# Substitutions in a minibinder against an IrrE N-terminal-like domain-containing protein

The target was an IrrE N-terminal-like domain-containing protein from Corynebacterium.

Target sequence: MKTPSTNELISIAEAAGVRVTWHKGGPKGAWLPHERRISLRHGMDDAATRCTMAHELAHMWLEHPAPASDRQELQADRFAARLLISPVEYALAEQIYEARPQLIAAELGVTNEVLAIWRGMYERRTV

Starting binder sequence: MSDDSDSSSEFVKSAKKLLAKLQKKIKKAGNSEALDLLKKAMELLKELEEAEKNGDKGFDEDELIEIIVTILRIIKIILKILDEEED

Folding the sequences together gives this model.
């Protein structure tokens, strides 16, 4: 399965009755549970936007409060990594770029941080 | 804390509503692939619901996230199929 695009992630939120809006400046993203709204900062590159949207989608689906606890933020990070990176797509990227994580992250369209989280989860599971 | 469906089932409640809406659209479209995917998503949702009922103790949060993510990826595919059938 291919890595979800930002538009595909937005479609999931909208299908669930959550609005997605854009804001200027401030945090990369926000989950606003009282408004049933996710807001994304304008002007980020595609990888950052995709990862931010997946992170906020985690808060939405896991019904996190605003602000979320540190534990809930870690949950959201793990959720985003699992949502954005499939083992098949990772293995293909690794074949091409070997153990060059910056190139793998670029190929998958995610941030280095999200890739690192995923690798910690996935490699433990497969070994 | 085996409270009723209130807190542990918020994802389950939202997903059930969404899958019911998708079921209506899939039946109108007559798409067997989307229907099979819907059935898989409903089975996973039932597994999630049962897991939440049976075990806060030793419950693996990463396993729950994996089930939830799988359901969302299936929903993505269904939404794509339904969008393509608007022709």
């Amino acid at each position: 399965m291919k890595t979800p695009s930002t538009n595909e992630l937005i479609s999931i939120a909208e299908a669930a009755g959550v609005r997605v809006t854009w804001h200027k400046g401030g945090p990369k993203g926000a989950w606003l549970p009282h408004e049933r709204r996710i807001s994304l900062r304008h002007g980020m590159d595609d990888a950052a936007t995709r990862c931010t949207m997946a992170h906020e989608l985690a808060h939405m689906w896991l019904e996190h409060p605003a602000p979320a606890s540190d534990r809930q933020e870690l949950q959201a990070d793990r959720f985003a990594a699992r949502l954005l990176i499939s083992p098949v797509e990772y293995a293909l990227a690794e074949q091409i770029y070997e153990a060059r994580p910056q190139l793998i992250a670029a190929e998958l369209g995610v941030t280095n941080e999200v890739l690192a989280i995923w690798r910690g989860m996935y490699e433990r599971r497969t070994v | 804390m085996s409270d009723d469906s209130d807190s542990s089932s918020e994802f389950v409640k939202s997903a059930k509503k969404l899958l019911a809406k998708l079921q209506k659209k899939i039946k109108k479209a007559g798409n067997s692939e989307a229907l099979d995917l819907l059935k898989k998503a409903m089975e996973l949702l039932k597994e999630l619901e049962e897991a939440e009922k049976n075990g806060d103790k030793g419950f693996d949060e990463d396993e729950l996230i994996e089930i939830i993510v799988t359901i969302l990826r299936i929903i993505k595919i269904i939404l794509k199929i339904l969008d393509e059938e608007e022709d």

All structures and binding outcomes reported here were predicted by computation rather than measured.

Round 1. With p.Leu18Tyr + p.Glu61Ala in place, the binder was predicted to bind more loosely than the starting design, which remained the parent. Binder Leu18 had rested against target Ala15, while binder Glu61 had formed a salt bridge with target Arg71 and a hydrogen bond with target Gln75. Alanine can make neither bond, but the variant could not be placed reliably, leaving the cause uncertain.

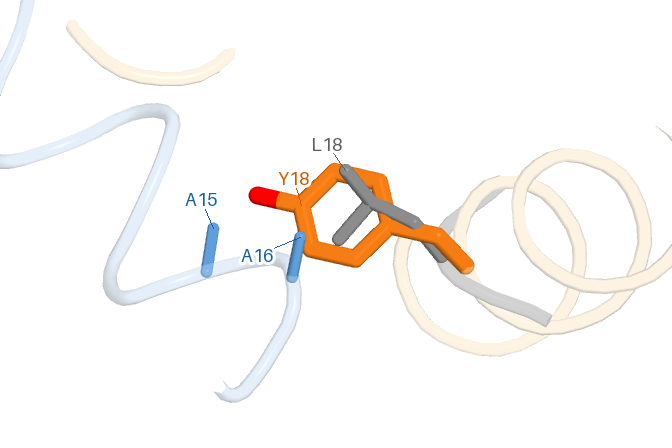
p.Leu18Tyr near target Ala15 and Ala16, overlaid on the parent's pose, with the old side chain gray, the new one orange and target residues blue. In every panel, a dashed line is a polar contact in that particular model; a bond that most other predictions lack is treated as absent in the text.

Round 2. p.Glu66Gln + p.Leu79Gln was predicted to disfavor complex formation and was dropped. No dependable binding geometry emerged. Binder Glu66 lost the charge that had paired it with target Arg82, and a polar amide replaced the leucine lying against target Ile12 and Ala15. Either change could have been responsible.

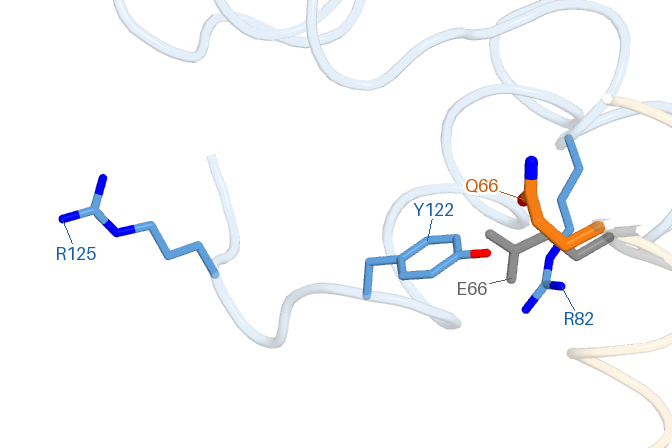
p.Glu66Gln with target Arg82, Tyr122 and Arg125.

Round 3. Modelled engagement of the target by the p.Glu66Lys + p.Arg73Ile + p.Lys76Glu variant waned, and the parent was kept. Although the variant's placement was uncertain, the parent's contacts suggested repulsion: binder Lys66 would face target Arg82, and binder Glu76 would face target Glu8. Isoleucine also could not reproduce the hydrogen bond from binder Arg73 to the backbone of target Leu83.

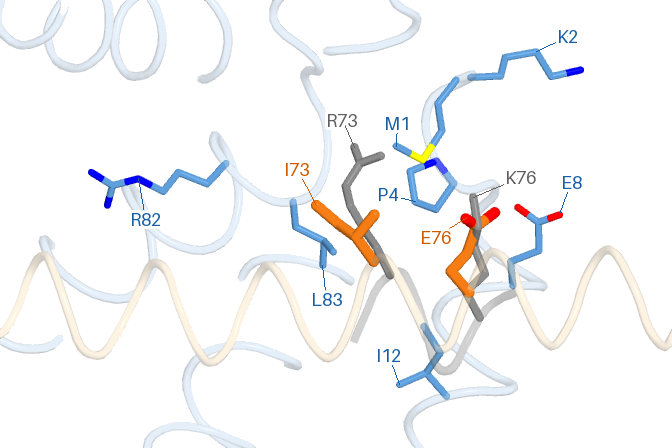
p.Arg73Ile + p.Lys76Glu with target Lys2, Pro4, Glu8 and Leu83.

Round 4. The computed affinity of the p.Ser14Ala + p.Glu66Asn variant was lower than the parent's, and it was set aside. Binder Ser14 had touched target Trp61, and binder Glu66 had paired with target Arg82. Neutralizing position 66 was again a plausible cost, though there was no reliable model of the complex to support this.

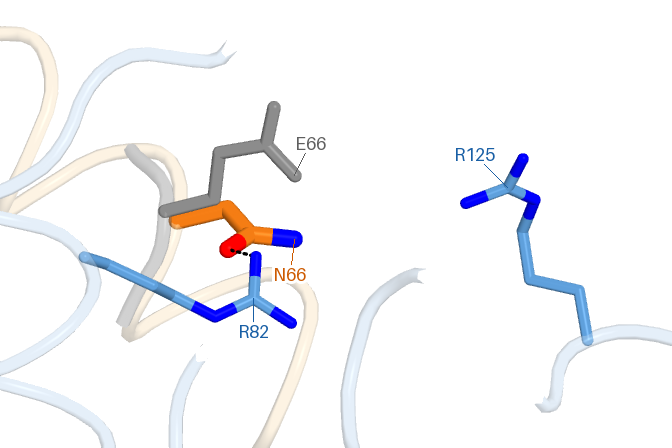
p.Glu66Asn with target Arg82 and Arg125.

Round 5. p.Glu61Ala + p.Arg73Met, placed in the parent, shifted predicted binding unfavorably and was not retained. The bound arrangement was unresolved. The nonpolar replacements could not maintain the polar links from binder Glu61 to target Arg71 and Gln75, or from binder Arg73 to the target backbone, which may have contributed.

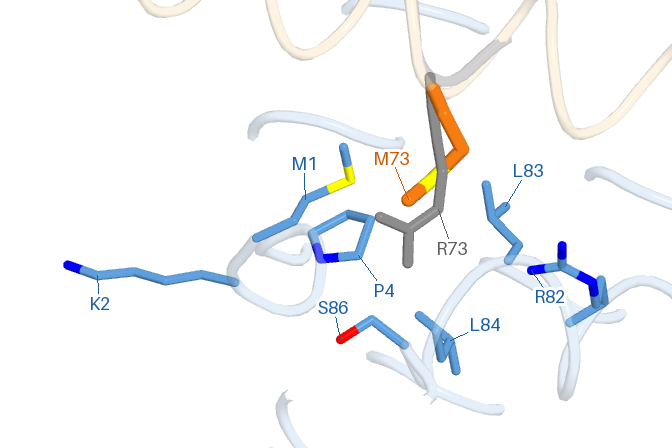
p.Arg73Met with target Lys2, Pro4, Arg82 and Leu83.

Round 6. With p.Ile65Leu + p.Glu66Asp in place, the binder was predicted to bind more tightly and became the parent. Binder Ile65 had contacted target Gln75 and Phe79, whereas leucine lay against target Arg78, Phe79 and Arg82. The shorter acid at position 66 formed salt bridges with target Arg125 as well as Arg82. Elsewhere, binder Asp62 gained a bridge to target Arg82, and binder Leu79 reached target Ser11. Fuller pairing with the arginine cluster probably helped, although neither substitution was tested alone.

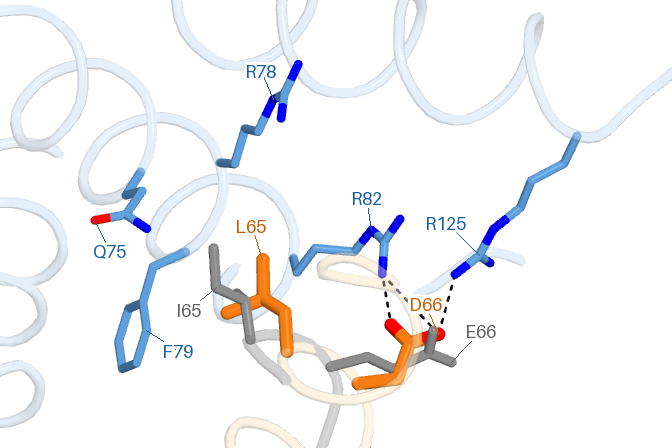
p.Ile65Leu + p.Glu66Asp with target Gln75, Arg78, Phe79, Arg82 and Arg125.

Round 7. p.Lys76Ile + p.Lys80Asn was predicted to favor complex formation and was carried forward. Binder Ile76 kept the lysine's contacts with target Pro4 and Glu8 and added target Ile12, consistent with a site suited to a branched hydrocarbon. Binder Asn80 hydrogen-bonded to target Glu8, where the lysine had found no stable partner. Either gain, or both, could have mattered.

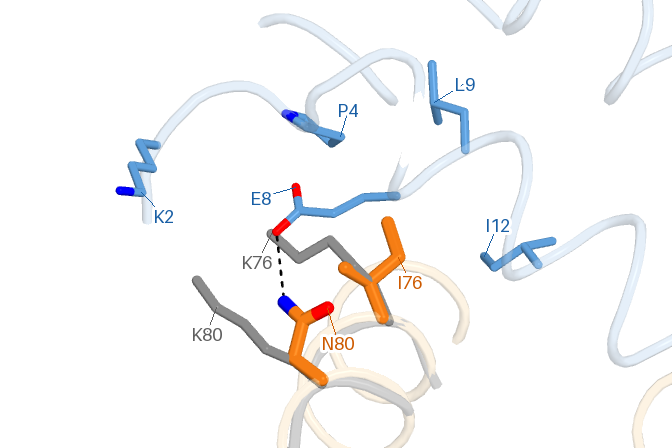
p.Lys76Ile + p.Lys80Asn with target Pro4, Glu8, Leu9 and Ile12.

Round 8. Predicted engagement by the p.Ser7Ala + p.Val69Ile variant weakened, so the parent stood. Binder Ser7 had only grazed target Leu62 and Gln75, and alanine settled against that leucine. Binder Ile69 met target Arg82 and Leu83 just as valine had. These contacts did not explain the decline.

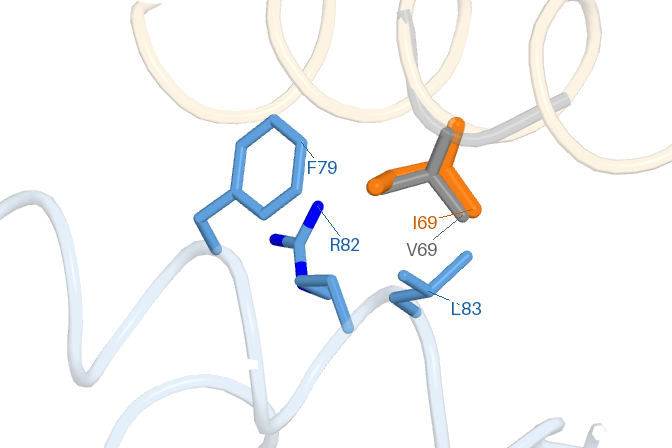
p.Val69Ile with target Phe79, Arg82 and Leu83.

Round 9. The p.Phe11His + p.Ser14Tyr variant had a lower computed affinity than the parent and was discarded. Both positions still touched target Trp61. Histidine added target Leu62, while tyrosine reached target Ala16 and Met60 and hydrogen-bonded to target Arg36. Binder Ala15 and Ile68 also met the tryptophan. The wider contact did not account for the result, although polar histidine may have suited the indole ring less well than phenylalanine.

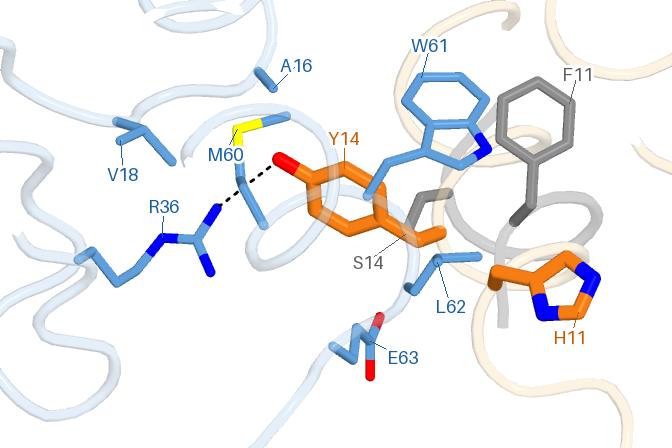
p.Phe11His + p.Ser14Tyr with target Ala16, Arg36, Met60, Trp61 and Leu62.

Round 10. Introducing p.Glu10Trp + p.Ile76Asn shifted predicted binding sharply for the worse, and the parent was retained. Binder Trp10 stayed against target Glu63, adding a backbone hydrogen bond to it and contact with target Arg36. Binder Asn76 kept only target Glu8, losing Pro4 and Ile12. That loss of nonpolar packing may have outweighed anything the tryptophan offered.

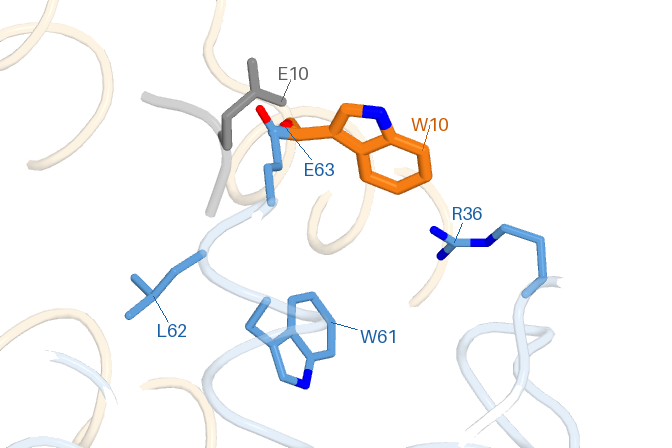
p.Glu10Trp with target Arg36, Trp61, Leu62 and Glu63.

Round 11. Carrying p.Glu10Phe + p.Lys21Val + p.Glu63Trp, the binder was expected to bind more loosely and was not taken further. Binder Phe10 retained contact with target Glu63, gained a backbone hydrogen bond to it and reached target Met60 and Trp61. However, binder Leu18 lost target Trp61, and position 21 lost its marginal contact with target Ala15. Binder position 63 had no lasting contact before or after. No single cause could be identified.

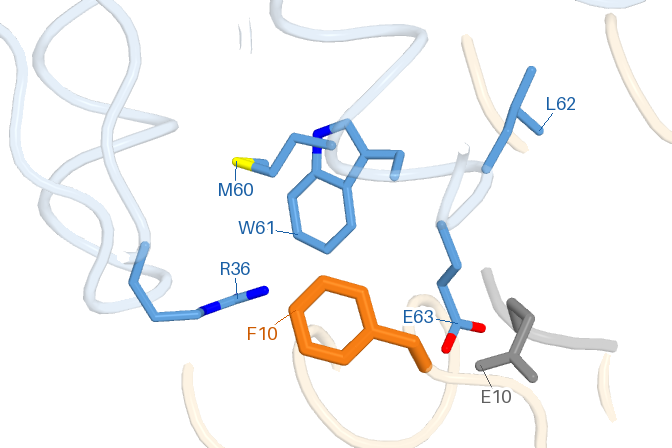
p.Glu10Phe with target Met60, Trp61 and Glu63.

Round 12. p.Glu10Lys + p.Ala15Arg + p.Asn80Gln was predicted to disfavor complex formation strongly and was rejected. Binder Lys10 left target Glu63, and the longer binder Gln80 touched target Glu8 without the hydrogen bond. Binder Arg15 bonded to the backbone of target Trp61, a residue the alanine had only brushed. The binder also shifted, gaining hydrogen bonds to target Gln75 and Arg82 but losing packing from its residues 14, 73 and 79. The new bonds apparently did not compensate.

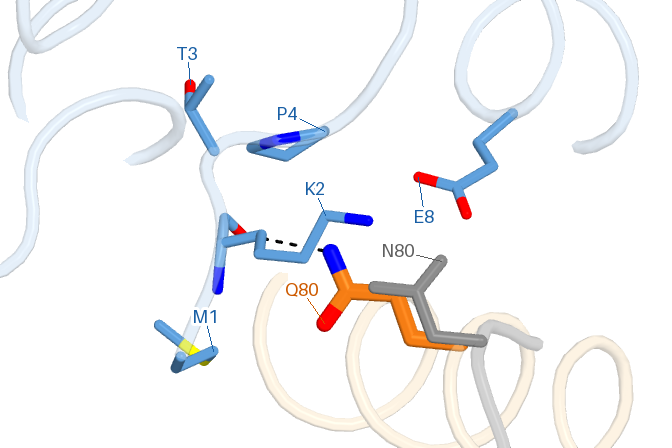
p.Asn80Gln with target Lys2, Pro4 and Glu8, the parent overlaid on the variant's pose.

Round 13. Modelled engagement by the p.Leu18Ile + p.Asp66Lys + p.Ile76Arg variant fell steeply, leaving the parent in place. No trustworthy complex was obtained. Binder Lys66 would confront target Arg82 and Arg125 with like charge, and binder Arg76 would bring charge to nonpolar target Pro4 and Ile12. The effect at position 18, previously against target Ala15 and Trp61, could not be separated.

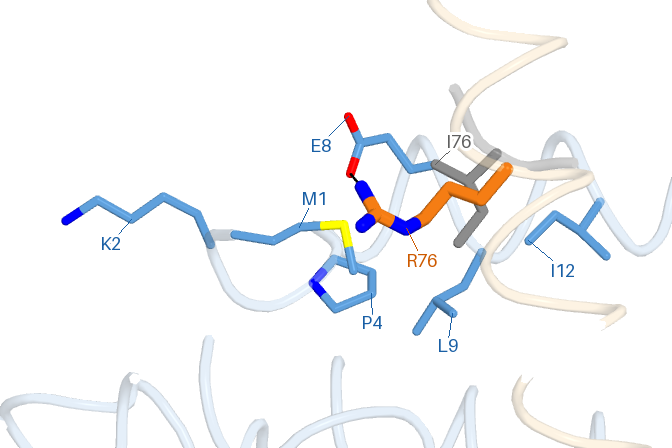
p.Ile76Arg with target Pro4, Glu8, Leu9 and Ile12.

Round 14. The predicted affinity of the p.Met1Leu + p.Ser7Thr + p.Asp66Asn variant was below the parent's, and it was dropped. Binder position 1 remained without a stable contact, while binder Thr7 firmed up the serine's faint contacts, touching target Leu62 and hydrogen-bonding to target Gln75. Binder Asn66 exchanged the salt bridges with target Arg82 and Arg125 for a hydrogen bond to the former. Because asparagine resembles aspartate in size, lost charge was the likeliest explanation.

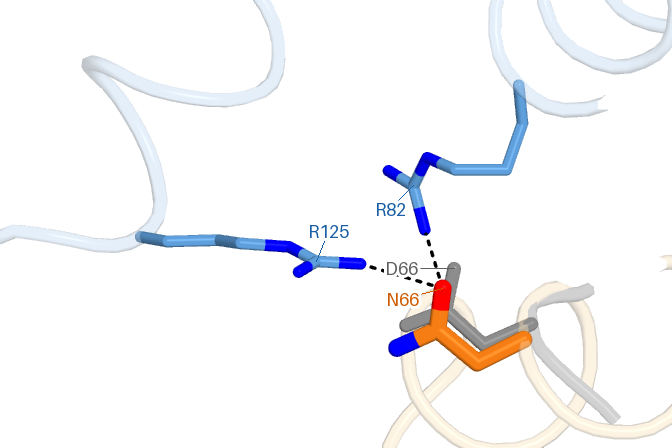
p.Asp66Asn with target Arg82 and Arg125.

Round 15. p.Glu61Ile + p.Ile74Ala + p.Ile76Thr produced a large unfavorable shift in predicted binding and was not kept. Binder position 61 gave up slight contacts with target Gln75 and Arg78, and position 74 engaged the target in neither form. Binder Thr76, smaller and more polar than isoleucine, lost target Pro4 and Ile12. The parallel with round 10 suggested that this packing mattered.

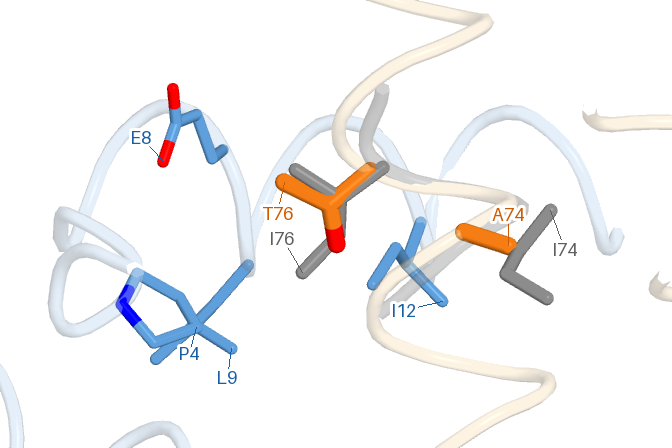
p.Ile74Ala + p.Ile76Thr with target Pro4, Glu8, Leu9 and Ile12.

Round 16. With p.Glu61Tyr + p.Leu65Trp, the binder was predicted to hold the target more loosely, and the parent was unchanged. Binder Tyr61 lost the glutamate's marginal contacts. Binder Trp65 kept target Phe79 and Arg82 but traded target Arg78 for Leu62, and binder Asp66 lost its bridge to target Arg82. The bulky ring may have disturbed this neighboring charge pair.

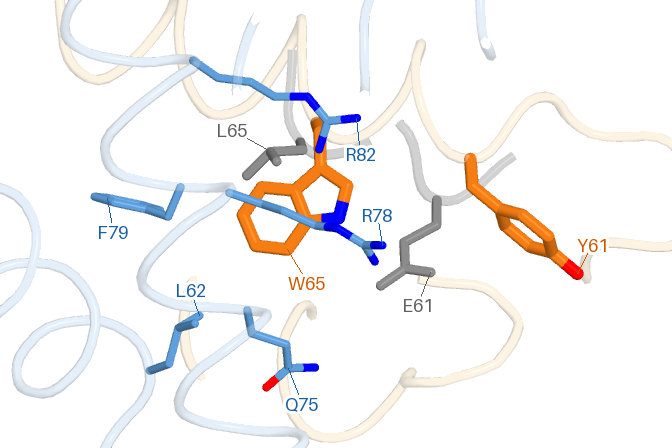
p.Glu61Tyr + p.Leu65Trp with target Leu62, Gln75, Arg78, Phe79 and Arg82.

Round 17. p.Asp4Asn + p.Ser14Asn + p.Arg73Leu was predicted to favor complex formation and was adopted. Binder Asn14 preserved the serine's contact with target Trp61 and added hydrogen bonds to that residue's backbone and to target Glu63. Binder Leu73 gave up hydrogen bonds to the backbone of target Lys2 and Leu83 but still lay against target Pro4 and Leu83. Position 4 made no stable contact either way. The new bonds plausibly helped, but no substitution was isolated.

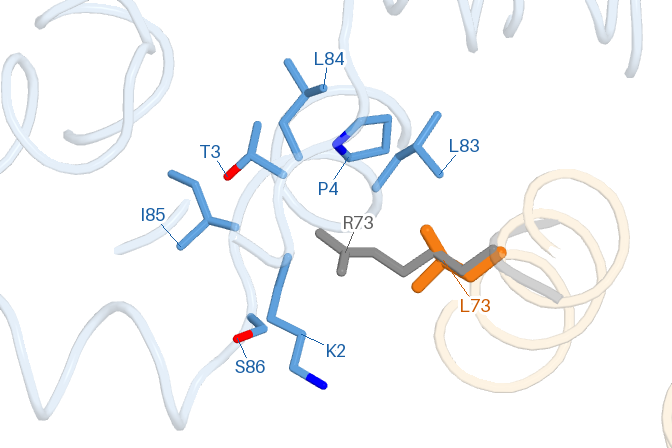
p.Arg73Leu with target Lys2, Pro4 and Leu83.

The round 17 variant was the best design overall, with far better predicted binding than the starting design. It carried p.Asp4Asn + p.Ser14Asn + p.Ile65Leu + p.Glu66Asp + p.Arg73Leu + p.Lys76Ile + p.Lys80Asn.

Final binder sequence: MSDNSDSSSEFVKNAKKLLAKLQKKIKKAGNSEALDLLKKAMELLKELEEAEKNGDKGFDEDELLDIIVTILLIIIIILNILDEEED

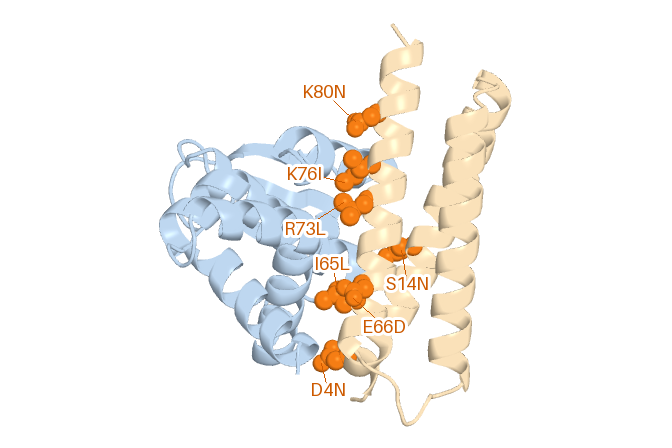
The final complex, with the target pale blue, the binder pale orange and side chains that differ from the start as orange spheres.

The predictions favored a nonpolar face on the binder's third helix, flanked by polar anchors, although every preference was inferred from combined substitutions. At one end, binder Asp62 and Asp66 supplied negative charge to the cluster of target Arg78, Arg82, Arg124 and Arg125. Binder Leu65, Ile68, Val69, Leu72 and Leu73 covered the region around target Phe79 and Leu83, and binder Ile75, Ile76 and Leu79 surrounded target Ile12. At the other end, the short amide of binder Asn80 bonded to target Glu8. On the first helix, binder Phe11, Asn14 and Leu18 met target Trp61, combining hydrophobic packing with a compact hydrogen-bonding side chain.

The predictions disfavored variants with a neutral or positive residue at binder position 66, a polar or charged replacement for Ile76, or a large aromatic residue at position 10, 14 or 65. Every variant replacing binder Glu61 also fared worse, although its role remained unclear. Added contact alone was a poor guide: the favored designs matched the target's arginines with acids and its nonpolar patches with medium-sized aliphatic side chains.